# Mutations at the interface of a nanobody and a Streptomyces DUF2442 protein

The target, a DUF2442 domain-containing protein from Streptomyces: MEHAPILVHRISPTGGRRVVIRIRGVDTVLGMAFSDADLIEFLRRIDIPDPDELVLGDSEVIAWQGGQPHQYEETGPA

The starting nanobody, which is the binder: EVQLVESGGGLVQAGGSLRLSCVASGISLKNSELAWYRQPPGNERDWVATIFFKIIKYADSVKGRFTVSRDNAKNTLYLQMNSLEPEDTATYYCWDELREIWGQGTLVTVSS

Modelled complex:
């Protein structure tokens, strides 16, 4: 969702997805995730409770901005 | 049906305190990004505070005087307003950013 506070950007050309938290229009980059485990860890580091439930349960607080959810590399040649 | 209902507004003397409540029905506030806004008479709605889990932000004009909090068991967002000034007079609204839902508002009037 465009209004979701946790933004997972499109899959980068070299693989991975930038993870951003947007609060009150201010973006904070949490890191570059290469797996669901990376994303879960980023959320855990900022004390979000049960981050595995949010990520693996496809919570609406996470917006996947391009590519498929849970994918971190493009399939096929660019 | 989803609703946000504010309460706790009223008339208060400058220097006083009020606590506003925003009760949600039809949705859970547990994981939401929630905010308080206020609209002074004849003006635009101004942002007051935002809460998302443990992340809390305040407008400079209320920092140190207002405290936002949430009670997930009661599905309620709070705004504790201390050291009220006449400039705080406004209709106060709660806002669910994720779902883009406004409450109906509660009027706060601060007399000098």
């Amino acid at each position: 969702m465009e209004h979701a506070p946790i933004l997972v950007h499109r899959i980068s050309p070299t693989g991975g997805r930038r993870v951003v938290i947007r609060i009150r229009g201010v973006d904070t980059v949490l890191g570059m995730a290469f797996s669901d485990a990376d994303l879960i860890e980023f959320l855990r580091r900022i004390d979000i409770p049960d981050p595995d439930e949010l990520v693996l349960g496809d919570s609406e607080v996470i917006a996947w901005q391009g590519g498929q959810p849970h994918q971190y590399e493009e399939t096929g040649p660019a | 049906e989803v609703q946000l209902v504010e309460s706790g507004g009223g008339l208060v003397q400058a220097g006083g305190s009020l606590r506003l409540s925003c009760v949600a029905s039809g949705i859970s506030l547990k994981n939401s990004e929630l905010a308080w806004y206020r609209q002074p008479p004849g003006n635009e709605r101004d942002w007051v505070a935002t809460i998302f889990f443990k992340i809390i932000k305040y407008a400079d004009s209320v920092k140190g005087r207002f405290t936002v909090s949430r009670d997930n068991a009661k599905n309620t967002l709070y705004l504790q307003m201390n050291s009220l000034e006449p400039e705080d007079t406004a209709t106060y609204y709660c806002w669910d950013e994720l779902r883009e839902i406004w409450g109906q508002g509660t009027l706060v009037t601060v007399s000098s």

The binder's CDR2 meets a hydrophobic patch formed by target P5, I6, I21 and I23, and the adjoining loop at D47, I48 and P49. CDR3 reaches target H3, A4 and E60, while framework W47 lies against target R24. Residues are numbered sequentially along each chain, not by an antibody scheme.

All structures and effects here are computed predictions; no binding was measured. Each variant is compared with the reference, initially the starting nanobody, and its mutations are kept only if it becomes the new reference.

## The CDR2 and CDR3 contacts

The first variant is F52→N/E97→Y. Binder F52 rests on target P5, I6, I21 and I23, while E97 only grazes target H3. The predicted verdict is strongly destabilizing for binding. No reliable complex is obtained. A small polar amide is probably a poor match for the hydrophobic patch, but the two mutations cannot be separated.

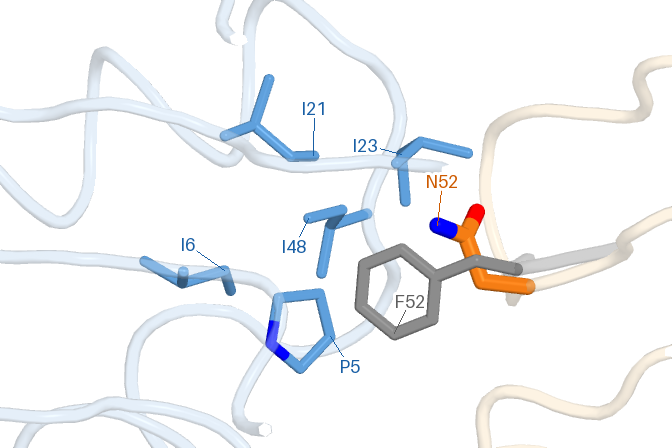
F52→N, laid onto the earlier design's pose beside target P5, I6, I21 and I23, with the old side chain gray, the new one orange and target residues blue. The close-ups each come from a single predicted structure, whose polar contacts are dashed; the discussion ignores those that don't recur across predictions.

L98→H changes a CDR3 leucine that touches target A4 and E60. Adding it should make predicted binding weaker. The histidine hydrogen-bonds to E60 but gives up A4, suggesting that the polar bond does not repay the lost nonpolar contact.

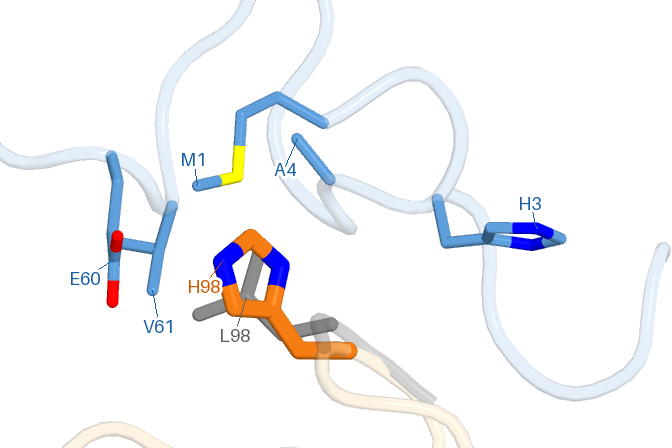
L98→H near target A4 and E60.

F53→L replaces the CDR2 ring lying against target I48 and P49. It seems to hurt predicted binding badly. The variant has no dependable placement on the target, so there are no contacts to explain why.

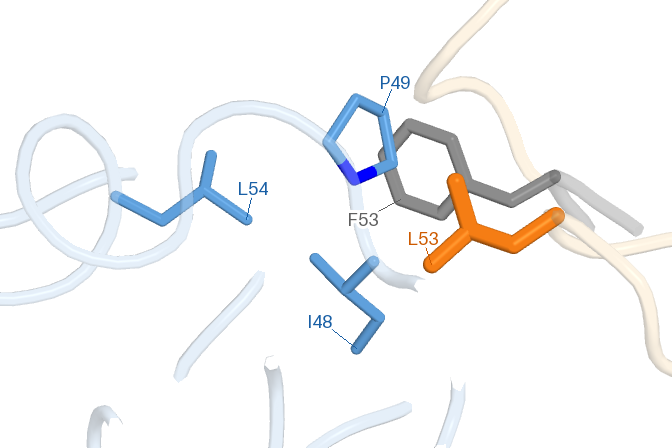
F53→L near target I48, P49 and L54.

K54→I removes a CDR2 lysine that touches target D47 and forms a salt bridge with it. The target is expected to find this variant a looser partner. Isoleucine still touches D47, and binder F52 gains target V61, but the lost charge pairing probably outweighs this.

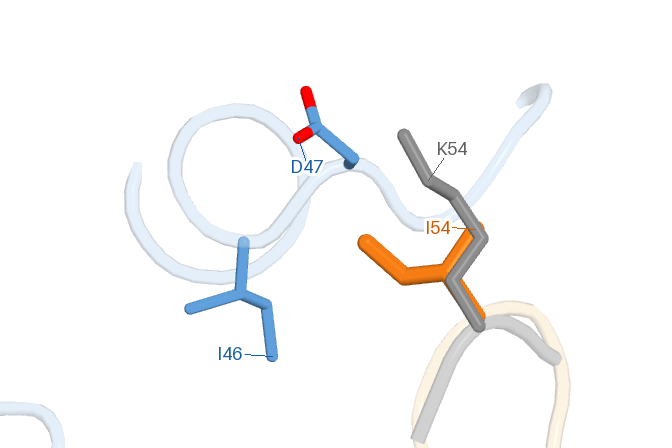
K54→I near target I46 and D47.

## CDR3 beside target H3

E97→Q neutralizes the glutamate at the fringe of target H3. With it, the modelled complex seems more tightly bound, and the variant becomes the reference. Q97 is just as peripheral, but binder E33 now touches target I23 and hydrogen-bonds to the R24 backbone, while binder K54 loses its close packing against target D47. Removing a negative charge may ease the approach to this acidic target.

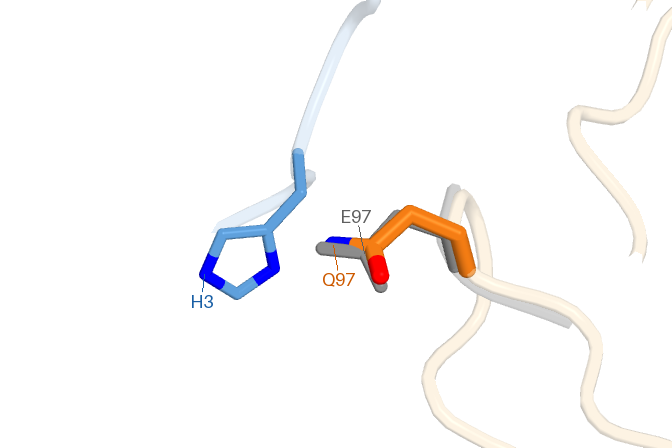
E97→Q near target H3.

Q97→N shortens that amide, which only brushes target H3. The predicted verdict is neutral, and Q97 stays. Asparagine makes the same marginal contact, consistent with charge mattering more than length here.

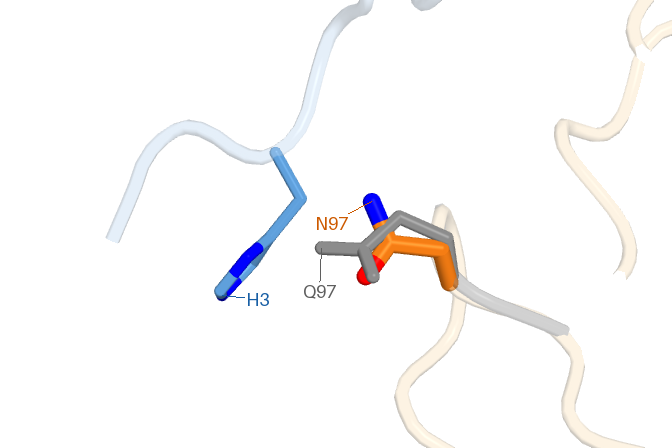
Q97→N near target H3.

E100→Q alters a CDR3 glutamate that lies against target H3 and hydrogen-bonds to it. Adding it should tighten predicted binding, so it joins Q97 in the reference. Glutamine keeps the contact but loses the hydrogen bond. The contacts do not account for the gain; reduced electrostatic repulsion is again plausible.

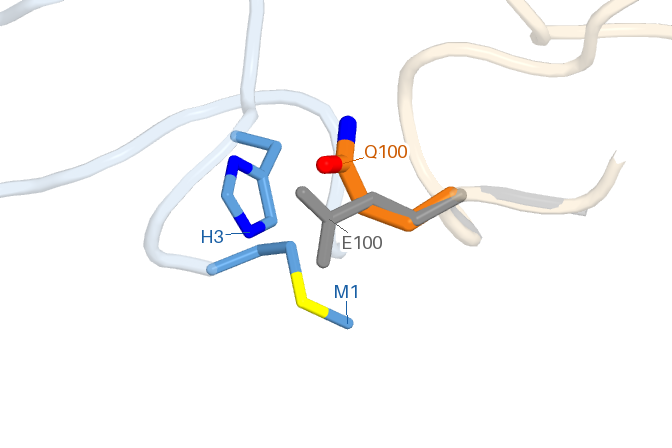
E100→Q near target M1 and H3.

## The hydrophobic patch and its margins

F52→Y adds a hydroxyl to the binder ring that sits among target P5, I6, I21 and I23. It seems to harm predicted binding severely. No trustworthy complex emerges, perhaps because the patch offers the hydroxyl neither room nor a hydrogen-bond partner.

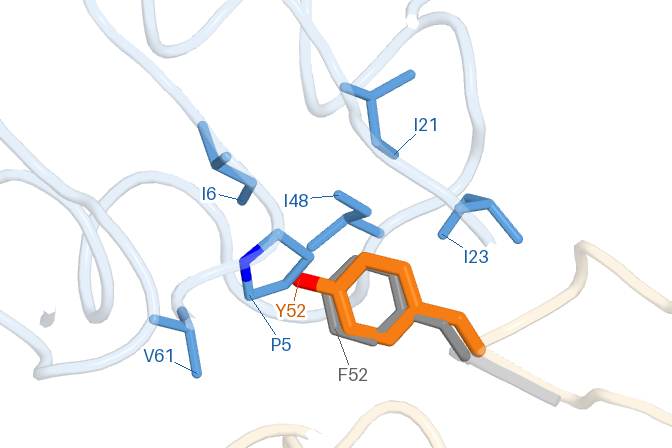
F52→Y among target P5, I6, I21 and I23.

F52→Y/K57→S pairs that mutation with shortening of a CDR2 lysine that touches target I23. The target is expected to find this a far looser partner. The placement is again unreliable. Since tyrosine alone has the same effect, little can be learned about serine.

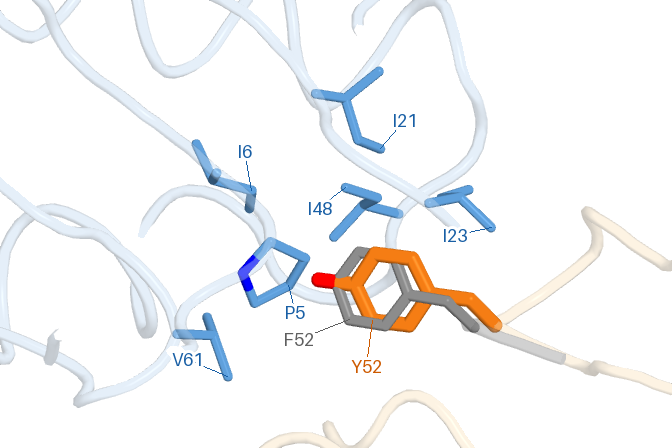
F52→Y among target P5, I6, I21, I23, I48 and V61.

Q97→L/Q100→S changes both binder glutamines near target H3, the first grazing it and the second resting against it. The modelled complex seems much more loosely bound. L97 makes fuller contact with H3, but S100 has no consistent partner, and binder E33 loses target I23 and R24. Serine may be too short, or leucine may shift the loop; neither is tested alone.

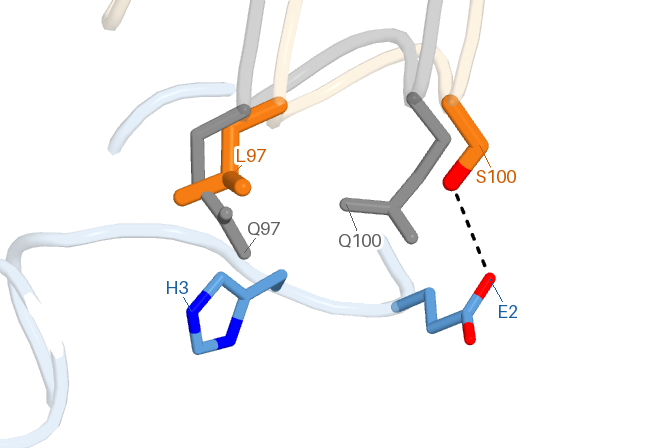
Q97→L/Q100→S near target E2 and H3.

K57→R/L98→I changes the binder lysine on target I23 and the leucine that now touches target M1, A4 and E60. The predicted verdict is stabilizing, and both mutations enter the reference. R57 only skims I23, while I98 lies against target E60 and V61. Binder N31 gains target L54 and framework Y37 hydrogen-bonds to target R24, whereas binder E33 loses its bond to R24 and F52 loses target I21. The binder seems to settle slightly differently, though this variant alone cannot assign the credit.

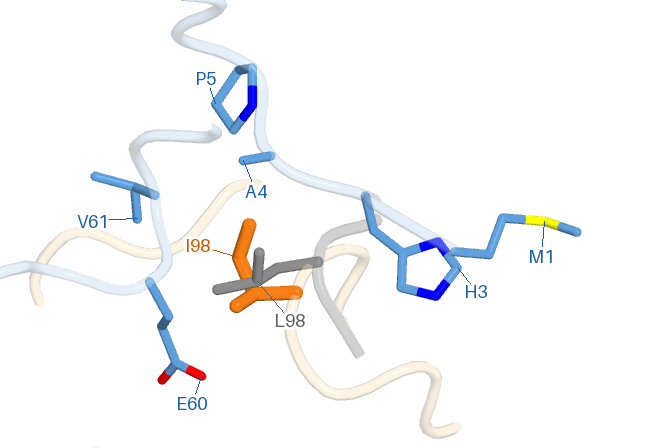
L98→I near target M1, A4, E60 and V61.

F52→L puts an aliphatic side chain in place of the ring now touching target P5, I6, I23 and V61. Adding it should weaken predicted binding. Leucine holds P5 and I23 and reaches I21, but loses I6 and V61. Binder K30 gains a salt bridge to target D50 and binder I55 meets target I23, while the Y37 hydrogen bond disappears. Leucine probably covers the patch less completely than a flat ring.

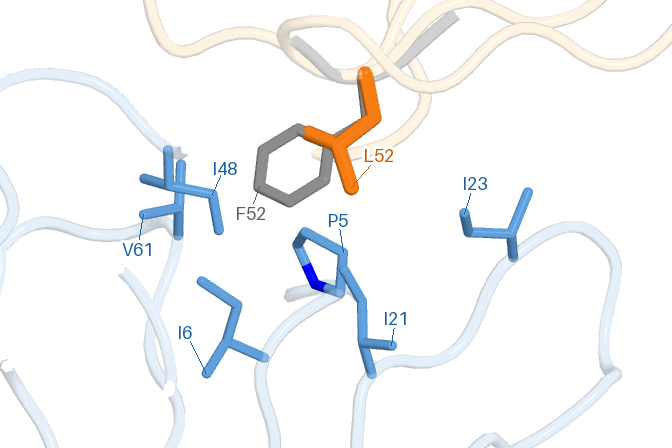
F52→L among target P5, I6, I21, I23 and V61.

## CDR3 at E60 and V61

I98→L reverts the binder isoleucine on target E60 and V61 while keeping R57. It seems to hurt predicted binding. Leucine returns to target M1, A4 and E60, and binder E33 and F52 regain their earlier contacts. The N31 and Y37 contacts vanish, as does binder K54's packing against target D47. Isoleucine therefore contributes in this background, perhaps because its β-branched shape fits better against V61.

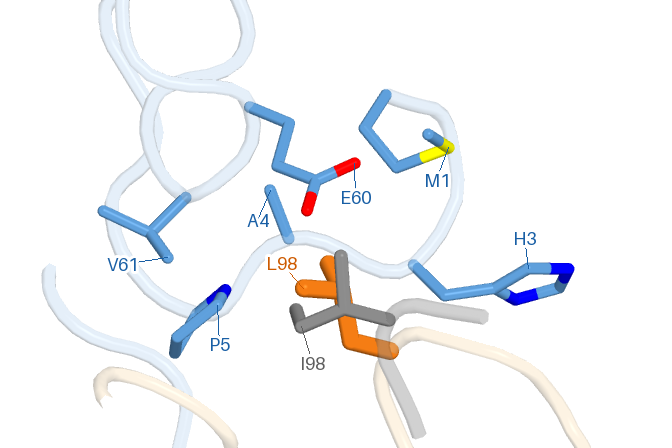
I98→L near target M1, A4, E60 and V61.

## The D47–P49 loop and the surface around I23

F53→W enlarges the binder ring that now contacts target I48, P49 and L54. The target is expected to find this a much looser partner. Tryptophan keeps I48 and P49, touches target D47 and hydrogen-bonds to its backbone, but loses L54; binder F52 also reaches I48. The added contacts do not explain the penalty, though the bulk may strain the fit.

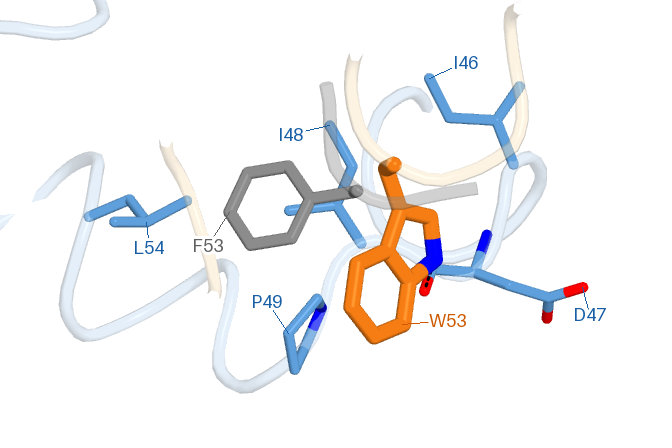
F53→W near target D47, I48, P49 and L54.

E33→M replaces a CDR1 glutamate lying against target P5 and I23. The modelled complex seems about as tightly bound, and E33 stays. Methionine keeps both contacts. Binder F52 gains target I21 and Q97 bonds to the target H3 backbone, while Y37 loses its hydrogen bond and binder K54 its packing on target D47. These changes may cancel.

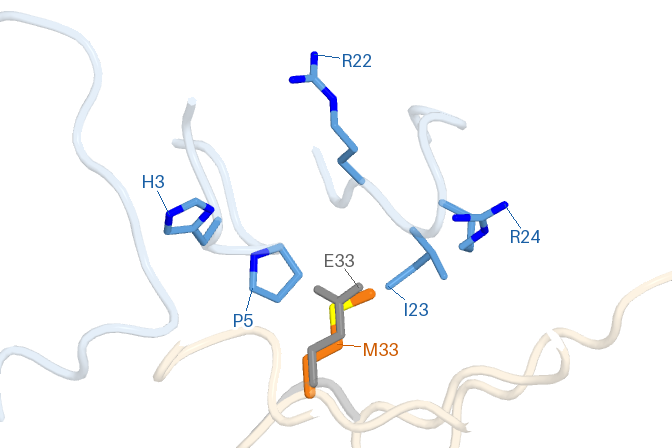
E33→M near target P5, I23 and R24.

F53→G removes the binder side chain resting on target I48, P49 and L54. The predicted verdict is neutral, and F53 stays. Glycine only skims target I46, D47 and I48, but binder K30 now touches target P49 and pairs with D50. Binder F52 trades target V61 for I21, and R99 loses its salt bridge to target E60. The ring is thus dispensable: glycine may permit a compensating rearrangement that leucine and tryptophan do not.

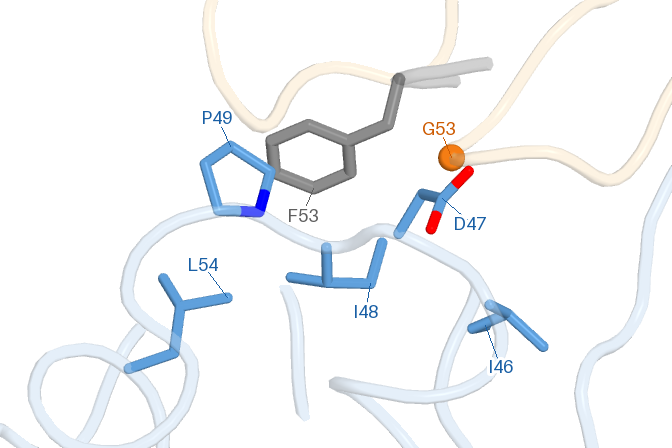
F53→G near target I46, D47, I48, P49 and L54.

F52→M puts a flexible chain where the binder ring meets target P5, I6, I23 and V61. Adding it should make predicted binding far weaker. No credible complex is found, suggesting that this position needs a particular shape as well as hydrophobicity.

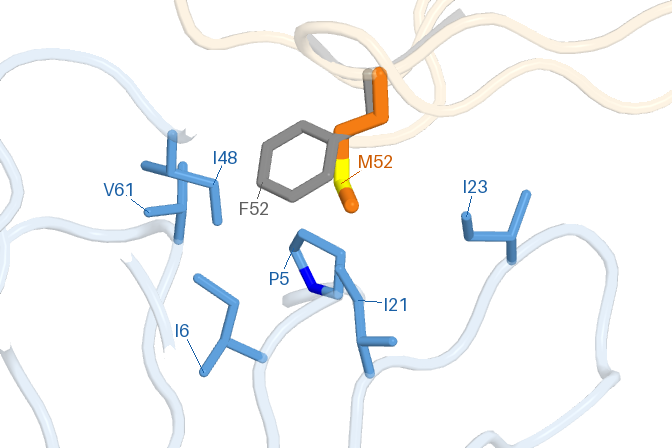
F52→M among target P5, I6, I23 and V61.

T50→L enlarges a CDR2 threonine that touches target I23. It seems not to matter for predicted binding, and T50 stays. Leucine reaches both I23 and R24, binder I55 gains target I23, and Q97 bonds to the target H3 backbone. However, binder F52 trades I23 for I21 and the Y37 hydrogen bond is lost, so contact appears to be mostly redistributed.

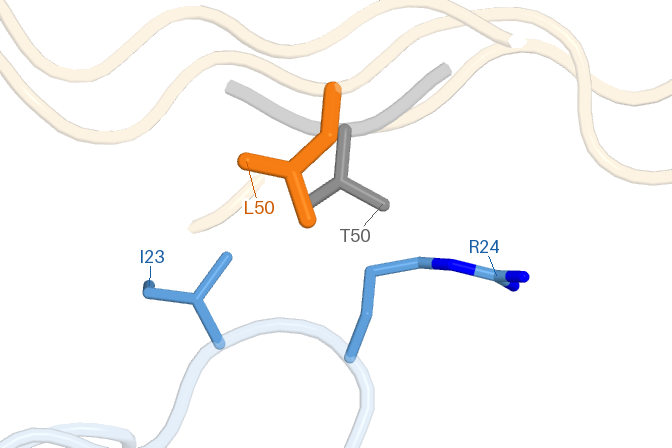
T50→L near target I23 and R24.

S32→Q/I98→L changes a CDR1 serine with no consistent target partner and the isoleucine on target E60 and V61. The target is expected to find this an essentially unchanged partner, so the reference stands. Q32 brushes E60 and V61, L98 touches target H3, A4 and E60, and binder F52 loses V61. Because I98→L alone is unfavorable, glutamine may compensate by partly covering the vacated surface.

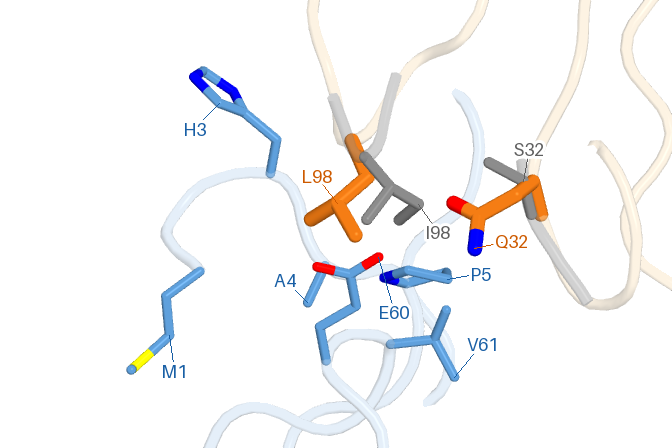
S32→Q/I98→L near target H3, A4, E60 and V61.

## What the predictions favor at this site

The best design overall carries K57→R/E97→Q/L98→I/E100→Q. It is predicted to bind far better than the starting nanobody, and its interface is modelled with confidence.

Its sequence: EVQLVESGGGLVQAGGSLRLSCVASGISLKNSELAWYRQPPGNERDWVATIFFKIIRYADSVKGRFTVSRDNAKNTLYLQMNSLEPEDTATYYCWDQIRQIWGQGTLVTVSS

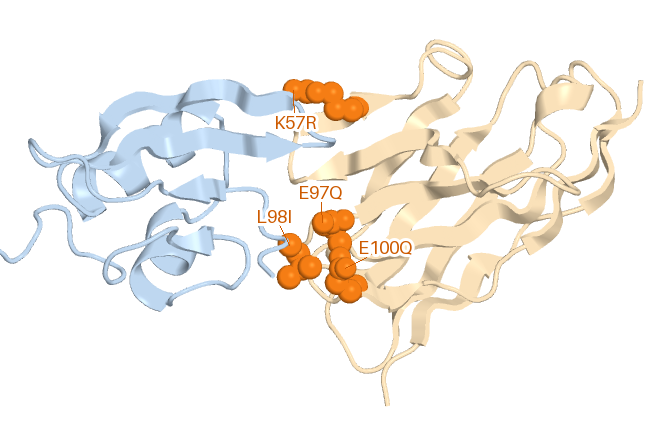
The whole final complex, with the target pale blue, the binder pale orange and side chains that differ from the start as orange spheres.

The predictions favor phenylalanine at binder position 52, against target P5, I6, I23 and V61. Tyrosine, methionine and leucine all fall short there. Around it, binder E33 and T50 touch target I23 and tolerate methionine and leucine, respectively, while framework Y37 and W47 hold target R24.

In CDR3, they favor neutral amides over glutamate near target H3: glutamine or asparagine at 97, and glutamine at 100. Isoleucine is preferred at 98, against target E60 and V61, with binder R99 pairing with E60. R57 is carried along, but its own benefit is not established.

Beside the target's D47–P49 loop, lysine is favored over isoleucine at binder position 54, although the final model shows no salt bridge there. Position 53 accepts phenylalanine or glycine, but leucine and tryptophan are best avoided. An added hydrogen bond is not enough reason to choose a residue, since both binder H98 and W53 make one and are predicted to weaken binding.